Changing a minibinder against a Streptococcus YlbF family regulator

The target is a YlbF family regulator from Streptococcus, possibly one domain of it: MLTIDEQLFDIDEAIDEVAASFLELESVKNYRKAREVFLADTVLQEKIMHFQALKQSYEDVKSYAAFRSEVAEIRRQLFKEKRGIDINEKVSQLRQSEVAVQKNLAELSQKISSTISSDIFVETGLPLAPHKSHYGNCSKGGRKKHV

The starting binder has 84 residues and three helices: MSEKVEKAVDKLIELIIEFLEEYIDEKDKNAEKKKEKIVKLTLLLLVFIVQLLIIIGEDDDETKEKIEEKKKEFRERTKEILES

Here is the predicted structure of the unmutated complex.
Amino acid sequence: MLTIDEQLFDIDEAIDEVAASFLELESVKNYRKAREVFLADTVLQEKIMHFQALKQSYEDVKSYAAFRSEVAEIRRQLFKEKRGIDINEKVSQLRQSEVAVQKNLAELSQKISSTISSDIFVETGLPLAPHKSHYGNCSKGGRKKHV
Amino acid sequence: MSEKVEKAVDKLIELIIEFLEEYIDEKDKNAEKKKEKIVKLTLLLLVFIVQLLIIIGEDDDETKEKIEEKKKEFRERTKEILES
Repeated sequence: MLTIDEQLFDIDEAIDEVAASFLELESVKNYRKAREVFLADTVLQEKIMHFQALKQSYEDVKSYAAFRSEVAEIRRQLFKEKRGIDINEKVSQLRQSEVAVQKNLAELSQKISSTISSDIFVETGLPLAPHKSHYGNCSKGGRKKHV
Repeated sequence: MSEKVEKAVDKLIELIIEFLEEYIDEKDKNAEKKKEKIVKLTLLLLVFIVQLLIIIGEDDDETKEKIEEKKKEFRERTKEILES
């Protein structure tokens, strides 16, 4: 009984150390700084809020967009405002740093998953990863991003 | 990945394996139930670590409270799985 609570406490401490070391990564430092700069630009934040409100108005009426000039103008204004936000250097820097951090998170998750599965299988003899895909002519990745 | 992150991850994994070895009972009469617990704990840990890192990365005013709430949830879920 004492050992289970003590071991869970040790695991909590090890998790804290993973988190602390992760925050020391240059990619994470870059992301946090880019996020602070992005949020602190009040003019940019007002543009984003205006774009989001306009997008919501378009979503409310788009079911009959094909034949209404008012809806077509809203859509043109949406594209214009989105382009103005997308070319902003603070937006670009935030997006690039997000991708770098997401890559680090994926690598960390892969390491944890593969190591735990391998070690448990070896020690217990239990099949933990019954599926292994042979990498052959897999399709290309590269889906568009949402941010 | 930095050497510091890799060392911290290696230590965490070592503690998890020791934890699982302590609480896998060789006398357990149902090998499928043991496999189920191992899979559930592994998935729980993966989800928890990713969620924790996301909360820390956002670094908002409630970050500390969110972290402690997630740690409490992790401990409660872990005990539930082991005792099921």

Binder helices 1 and 2 lay mostly hydrophobic side chains against the target's helices, around target Ile11, Ile15, Val18, Leu108 and Ile112. Helix 3 adds salt bridges to target Asp5, Asp12 and Asp16. All structures and outcomes here are computed, not measured. Changed positions always belong to the binder.

1. Lysine in place of Leu20 and phenylalanine in place of Arg75 give a predicted affinity similar to the start. In helix 1, position 20 trades target Ile120 for Asp119. In helix 3, Phe75 still touches target Leu8 but cannot form the salt bridge to Asp12, so that bridge looks dispensable here.

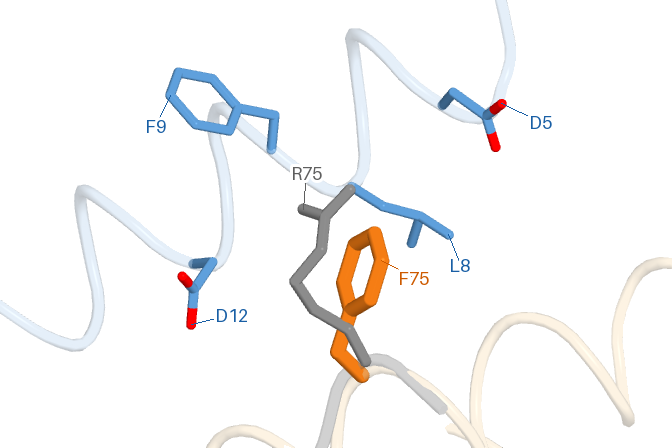
Phenylalanine in place of Arg75 near target Leu8 and Asp12, with the old side chain gray, the new one orange and target residues blue. Each close-up shows one of several predicted models, with close polar atoms joined by dashes; the text counts only contacts that most of the models share.

2. The short version for tyrosine in place of Glu58 and glutamate in place of Lys79: likely no change in binding. Tyr58, ending helix 2, hydrogen bonds to target Tyr31 and rests against Arg35. Reversing the charge at 79 loses target Asp5 and Leu8, and the pose shifts. Gain and loss may cancel.

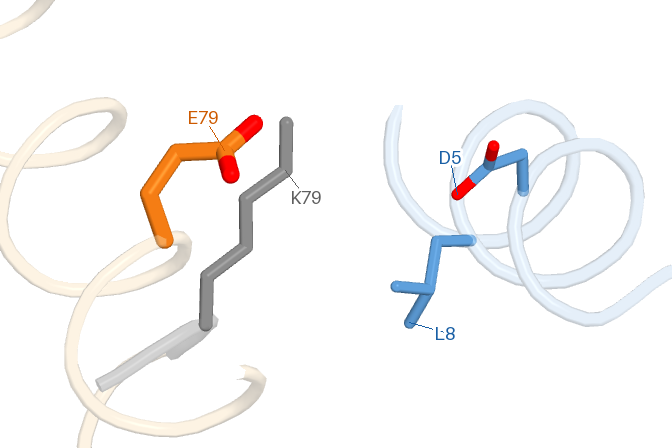
Glutamate in place of Lys79, with target Asp5 and Leu8.

3. The model estimates that asparagine in place of Glu3 and aspartate in place of Glu14 leave binding about the same. Neither helix 1 position holds a steady target contact before or after, which probably explains the tolerance.

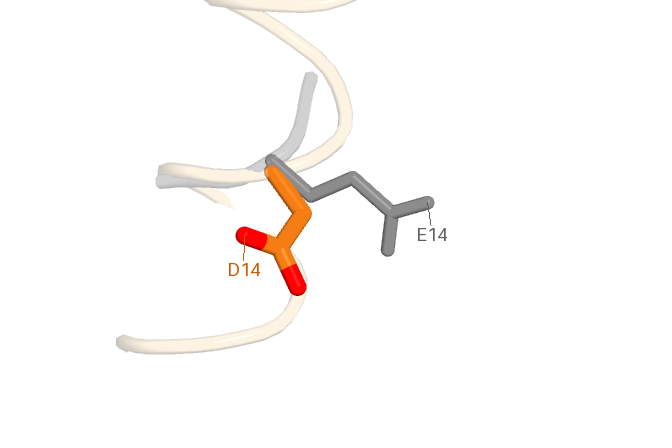
Aspartate in place of Glu14, with no target residue close enough to draw.

4. With glycine in place of Glu21 and phenylalanine in place of Tyr23, predicted affinity falls. Phe23 still touches target Ile4 but loses the hydrogen bonds to its backbone and to Gln7. Gly21 removes a like-charge approach to target Glu123, yet glycine may weaken helix 1. Either change could be responsible.

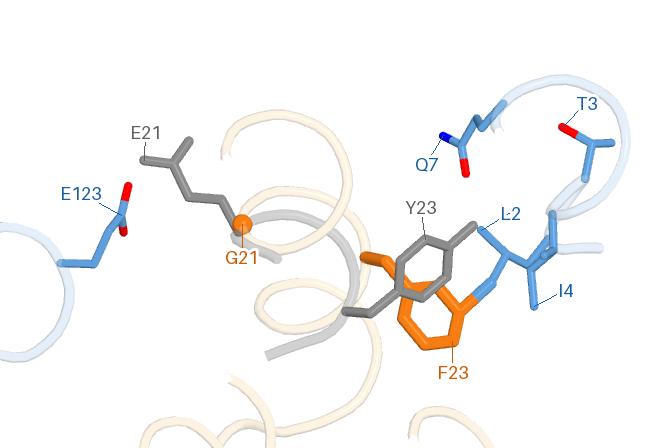
Phenylalanine in place of Tyr23 and glycine in place of Glu21, with target Ile4, Gln7 and Glu123.

5. The variant with aspartate in place of Glu58 and tyrosine in place of Thr78 is predicted to bind as well as the running best. Asp58 keeps the backbone hydrogen bond to target Arg35 and adds a bond to Tyr31. Tyr78 reaches target Leu8 and Ile11, but binder Phe19 loses Ile11, perhaps offsetting that.

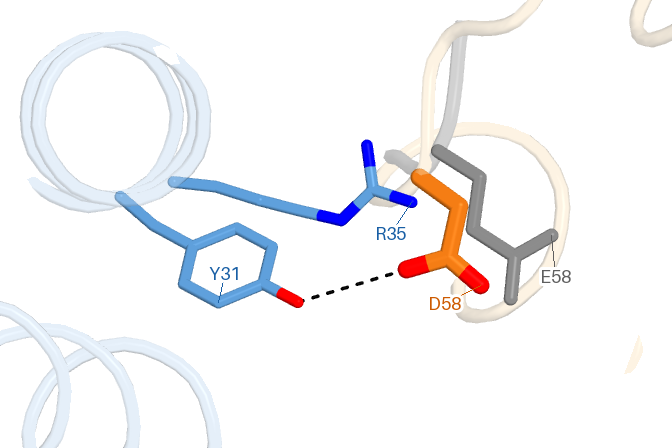
Aspartate in place of Glu58, with target Tyr31 and Arg35.

6. Leucine in place of Lys4, valine in place of Ala8 and phenylalanine in place of Tyr23 give lower predicted affinity. The model cannot place this variant reliably, so its contacts are unknown. Leucine cannot keep Lys4's salt bridge to target Glu24, and valine might crowd target Glu17 and Val18.

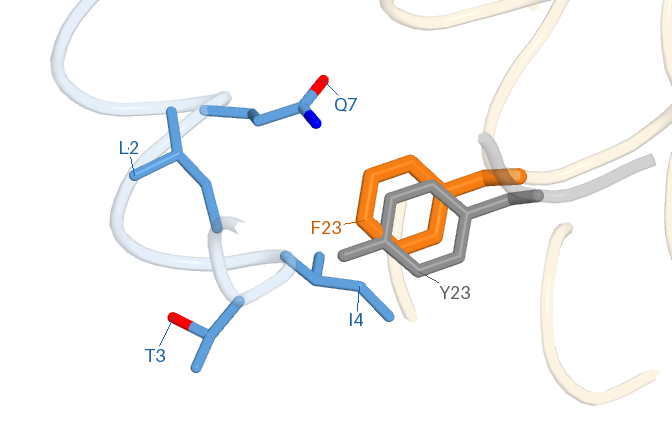
Phenylalanine in place of Tyr23, with target Ile4 and Gln7.

7. The short version for aspartate in place of Glu6 and glutamate in place of Tyr23: likely better binding. Asp6 settles against the positively charged target Lys111, which Glu6 only grazed. Glu23 has no steady contact, so the tyrosine's hydrogen bonds are apparently not essential. The pose shifts, bringing binder Thr42 and Leu45 onto target Ile112. Both changes go forward in the new running best.

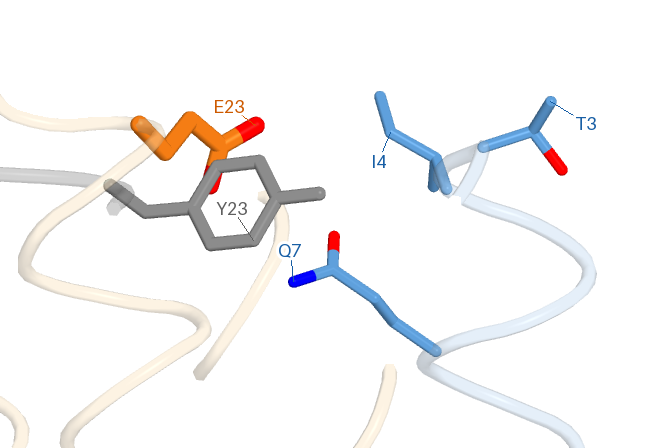
Glutamate in place of Tyr23, with target Thr3, Ile4 and Gln7.

8. The model estimates that phenylalanine in place of Met1, leucine in place of Ala8 and glutamine in place of Leu53 diminish binding. Phe1 reaches a hydrophobic patch around target Phe22, and Leu8 spreads onto target Ala14 and Ile15. However, Gln53 loses target Phe22, and the shifted pose breaks binder Lys4's bridge to target Glu24. Added bulk may displace helix 1.

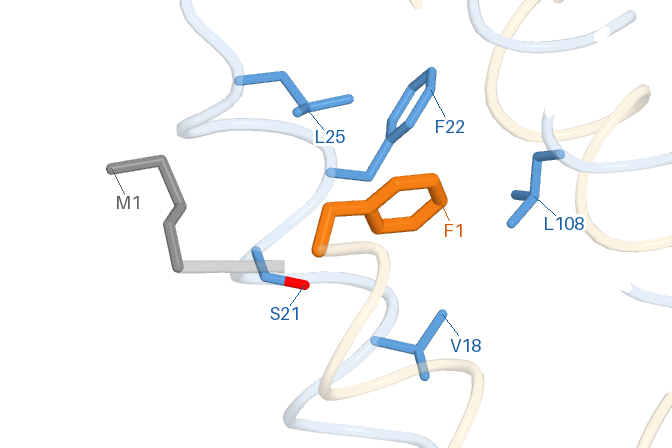
Phenylalanine in place of Met1, with target Val18, Phe22 and Leu25, the old binder laid onto the new pose.

9. With isoleucine in place of Leu43 and tryptophan in place of Arg75, predicted affinity stays where it was. Position 43 makes no steady contact either way. As the pose shifts, Trp75 exchanges a salt bridge to target Asp16 for packing on Leu8 and Ile11, seemingly an even trade.

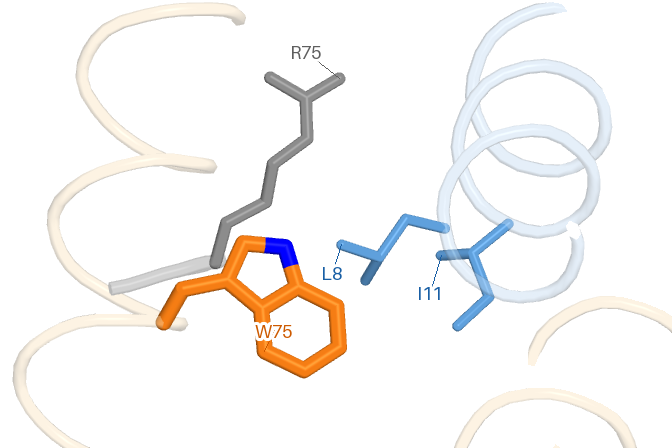
Tryptophan in place of Arg75, with target Leu8 and Ile11, the old binder laid onto the new pose.

10. The variant with tryptophan in place of Gly57 and tyrosine in place of Lys71 is predicted to bind far worse than the running best. Trp57 meets target Tyr31 and Glu98 but loses the backbone hydrogen bond to Arg35. Tyr71 gives up the salt bridge to target Asp16 and makes little contact. The pose moves, and either the bulk or the lost charge could be to blame.

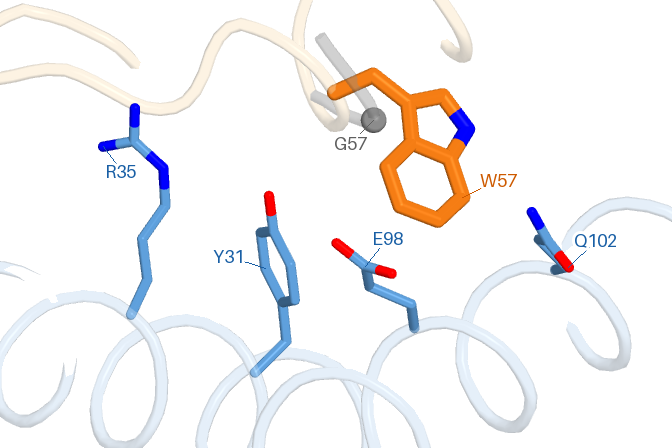
Tryptophan in place of Gly57, with target Tyr31, Arg35 and Glu98.

11. Alanine in place of Leu15 and valine in place of Ile49 give lower predicted affinity. Ala15 keeps target Ile11 but loses Asp10. In a shifted pose, Val49 leaves target Phe22 and Leu108 for Ile15. Shrinking both side chains together may loosen the packing.

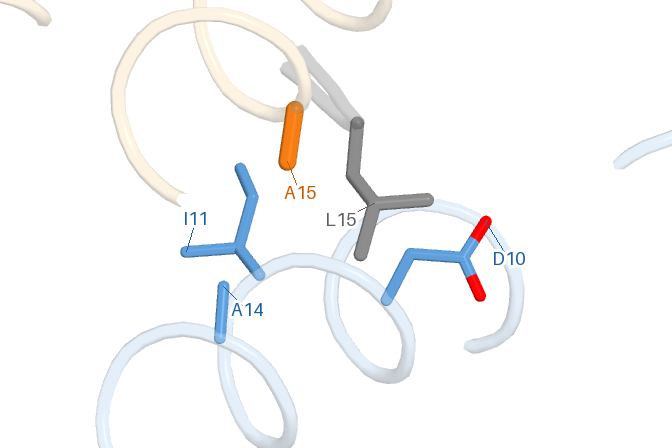
Alanine in place of Leu15, with target Asp10, Ile11 and Ala14.

12. The short version for glutamate in place of Asp6 and tyrosine in place of Ala8: likely much worse binding. Glu6 still touches target Lys111, and Tyr8 adds target Ser21 to Glu17 and Val18. The pose shifts, though, and binder Thr42 and Leu45 leave target Ile112. Every variant enlarging Ala8 so far fares worse, suggesting limited room, although none tests it alone.

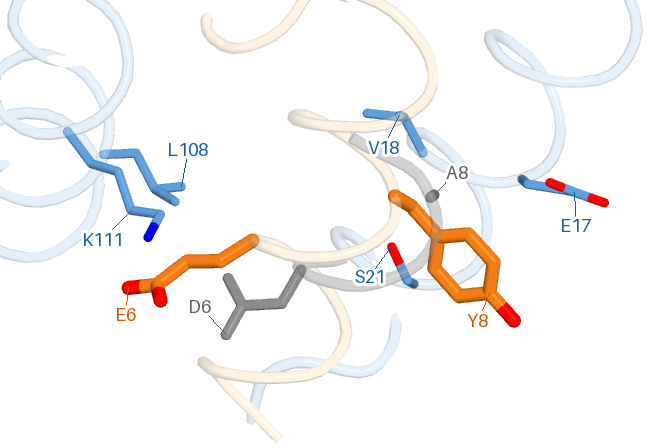
Tyrosine in place of Ala8 and glutamate in place of Asp6, with target Glu17, Val18, Ser21 and Lys111.

13. The model estimates that valine in place of Ser2, asparagine in place of Asp10 and tyrosine in place of Phe19 diminish binding. Val2 gains packing on target Leu25, but neutral Asn10 loses the salt bridge to target Lys111. Tyr19 loses target Leu8 and Ile11, perhaps because its hydroxyl suits that oily patch poorly.

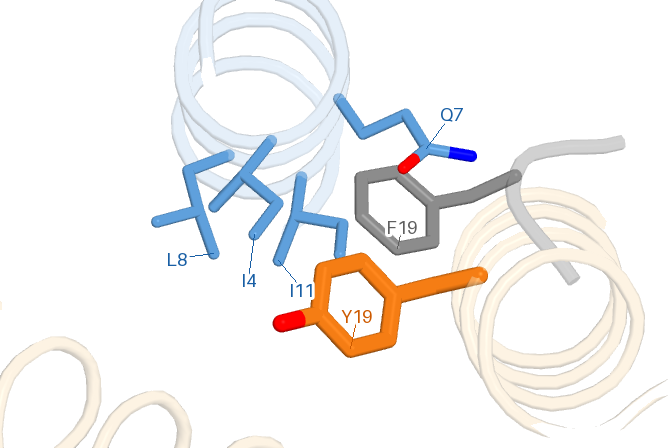
Tyrosine in place of Phe19, with target Ile4, Gln7, Leu8 and Ile11.

14. With phenylalanine in place of Lys11, alanine in place of Ile67 and methionine in place of Arg75, predicted affinity falls sharply. Phe11 picks up target Ala14, Ala67 loses target Leu23, Met75 loses the bridge to target Asp16, and the pose shifts. Since Arg75 is replaced without net cost in variants 1 and 9, the other changes or the combination are likelier causes.

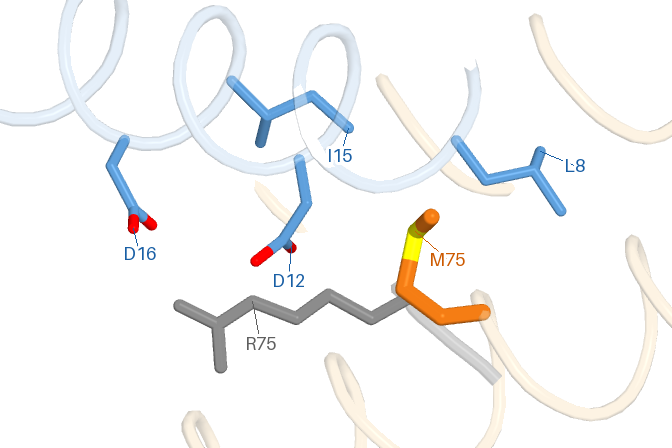
Methionine in place of Arg75, with target Leu8, Asp12, Ile15 and Asp16.

15. The variant with threonine in place of Ile49 and isoleucine in place of Gly57 is predicted to bind better than the running best. Ile57 gives the end of helix 2 a hydrophobic side chain against target Val28 and Tyr31, and its backbone hydrogen bond moves from Arg35 to Arg32. Thr49 leaves target Phe22 and Leu108 for Ile15. In the shifted pose, binder Asp6 forms a salt bridge with target Lys111. Both changes are kept.

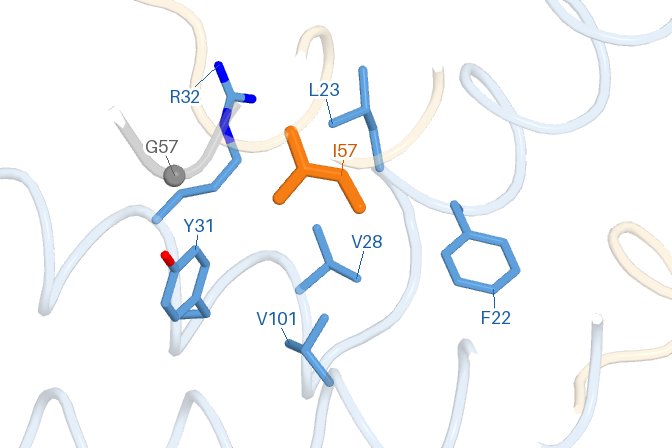
Isoleucine in place of Gly57, with target Val28, Tyr31 and Arg32, the old binder laid onto the new pose.

16. Isoleucine in place of Phe19 and leucine in place of Phe48 give similar predicted affinity. Ile19 keeps target Gln7 and Ile11 while trading Leu8 for Ile4, and Leu48 stays on target Ile15. Hydrophobic character seems to matter more here than an aromatic ring.

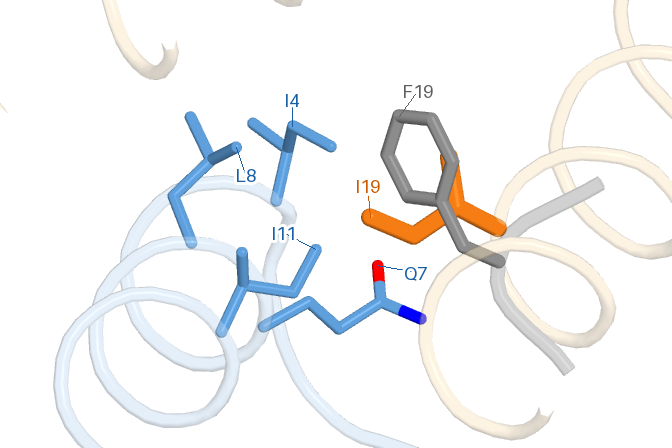
Isoleucine in place of Phe19, with target Ile4, Gln7, Leu8 and Ile11.

17. The short version for isoleucine in place of Leu46, threonine in place of Leu53 and leucine in place of Glu58: likely better binding. Along helix 2, Ile46 adds target Ser113 to Ser109 and Ile112, while Thr53 trades target Val18 for Phe22. Leu58 keeps its hold on target Arg35 and adds Tyr31. A closer fit is plausible, but no single change can be credited. All three go forward.

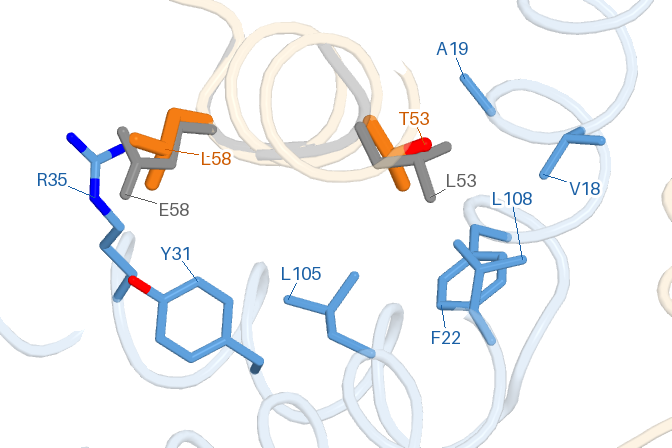
Threonine in place of Leu53 and leucine in place of Glu58, with target Phe22, Tyr31, Arg35 and Leu105.

18. The model estimates that valine in place of Leu52 and glycine in place of Ile57 diminish binding. Val52 still touches target Ile15. Gly57 keeps its backbone hydrogen bond but loses the packing on target Val28, Tyr31 and Arg32, and binder Asp59 loses its bridge to that arginine. This supports a role for Ile57, without isolating it.

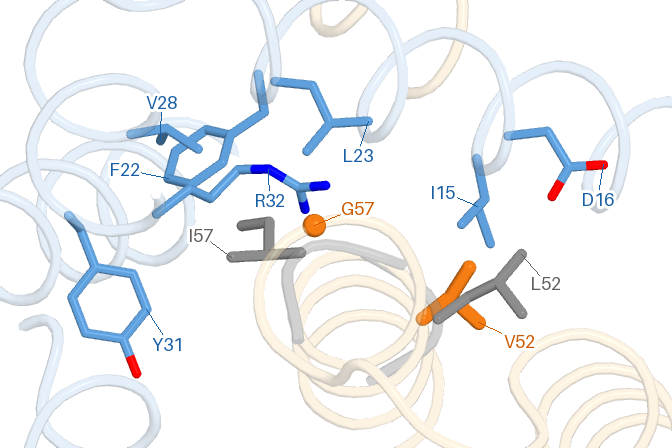
Glycine in place of Ile57 and valine in place of Leu52, with target Ile15, Val28, Tyr31 and Arg32.

19. With valine in place of Leu12 and alanine in place of Ile56, predicted affinity stays where it was. Val12 loses target Val18, and Ala56 only brushes target Ala19 and Leu23. The contacts do not explain why this costs so little.

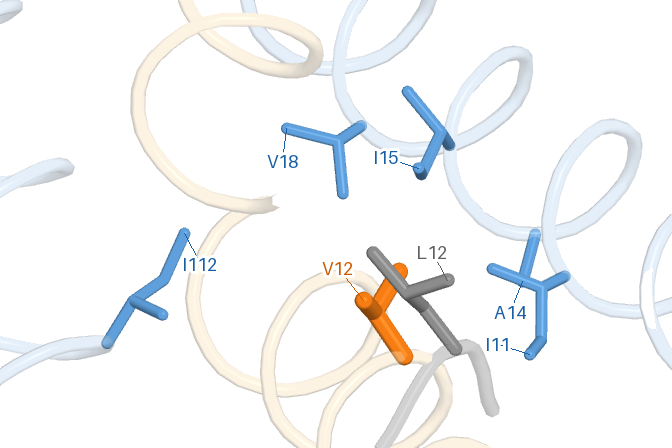
Valine in place of Leu12, with target Ala14, Ile15 and Val18.

The best design overall is variant 17, carrying Asp6, Glu23, Ile46, Thr49, Thr53, Ile57 and Leu58. It is predicted to bind far better than the start, with a confidently modelled interface.

Its sequence is: MSEKVDKAVDKLIELIIEFLEEEIDEKDKNAEKKKEKIVKLTLLLIVFTVQLTIIIILDDDETKEKIEEKKKEFRERTKEILES

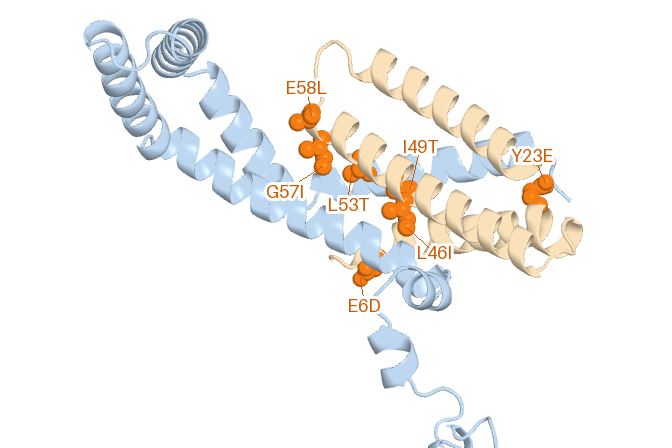
The final complex, with the target pale blue, the binder pale orange and side chains that differ from the start as orange spheres.

The predictions favor a hydrophobic face on helix 1, including binder Val9, Leu15 and Phe19, over target Val18, Ile11 and Leu8. On helix 2, they favor compact branched residues at 46, 49 and 53, followed by medium aliphatic ones at 57 and 58 against target Val28, Tyr31 and Arg35. Around this they favor complementary charges: binder Asp6 and Asp10 for target Lys111, Lys4 for target Glu24, Asp59 for target Arg32, and Lys71 for target Asp16. Binder positions 3, 14, 43 and 75 look tolerant.

Because the changes come in groups, the warnings are inferences. The predictions argue against enlarging Ala8, trimming Leu15, putting tyrosine at 19 or phenylalanine at 23, using tryptophan or glycine at 57, and removing the charges at 4, 10 and 71.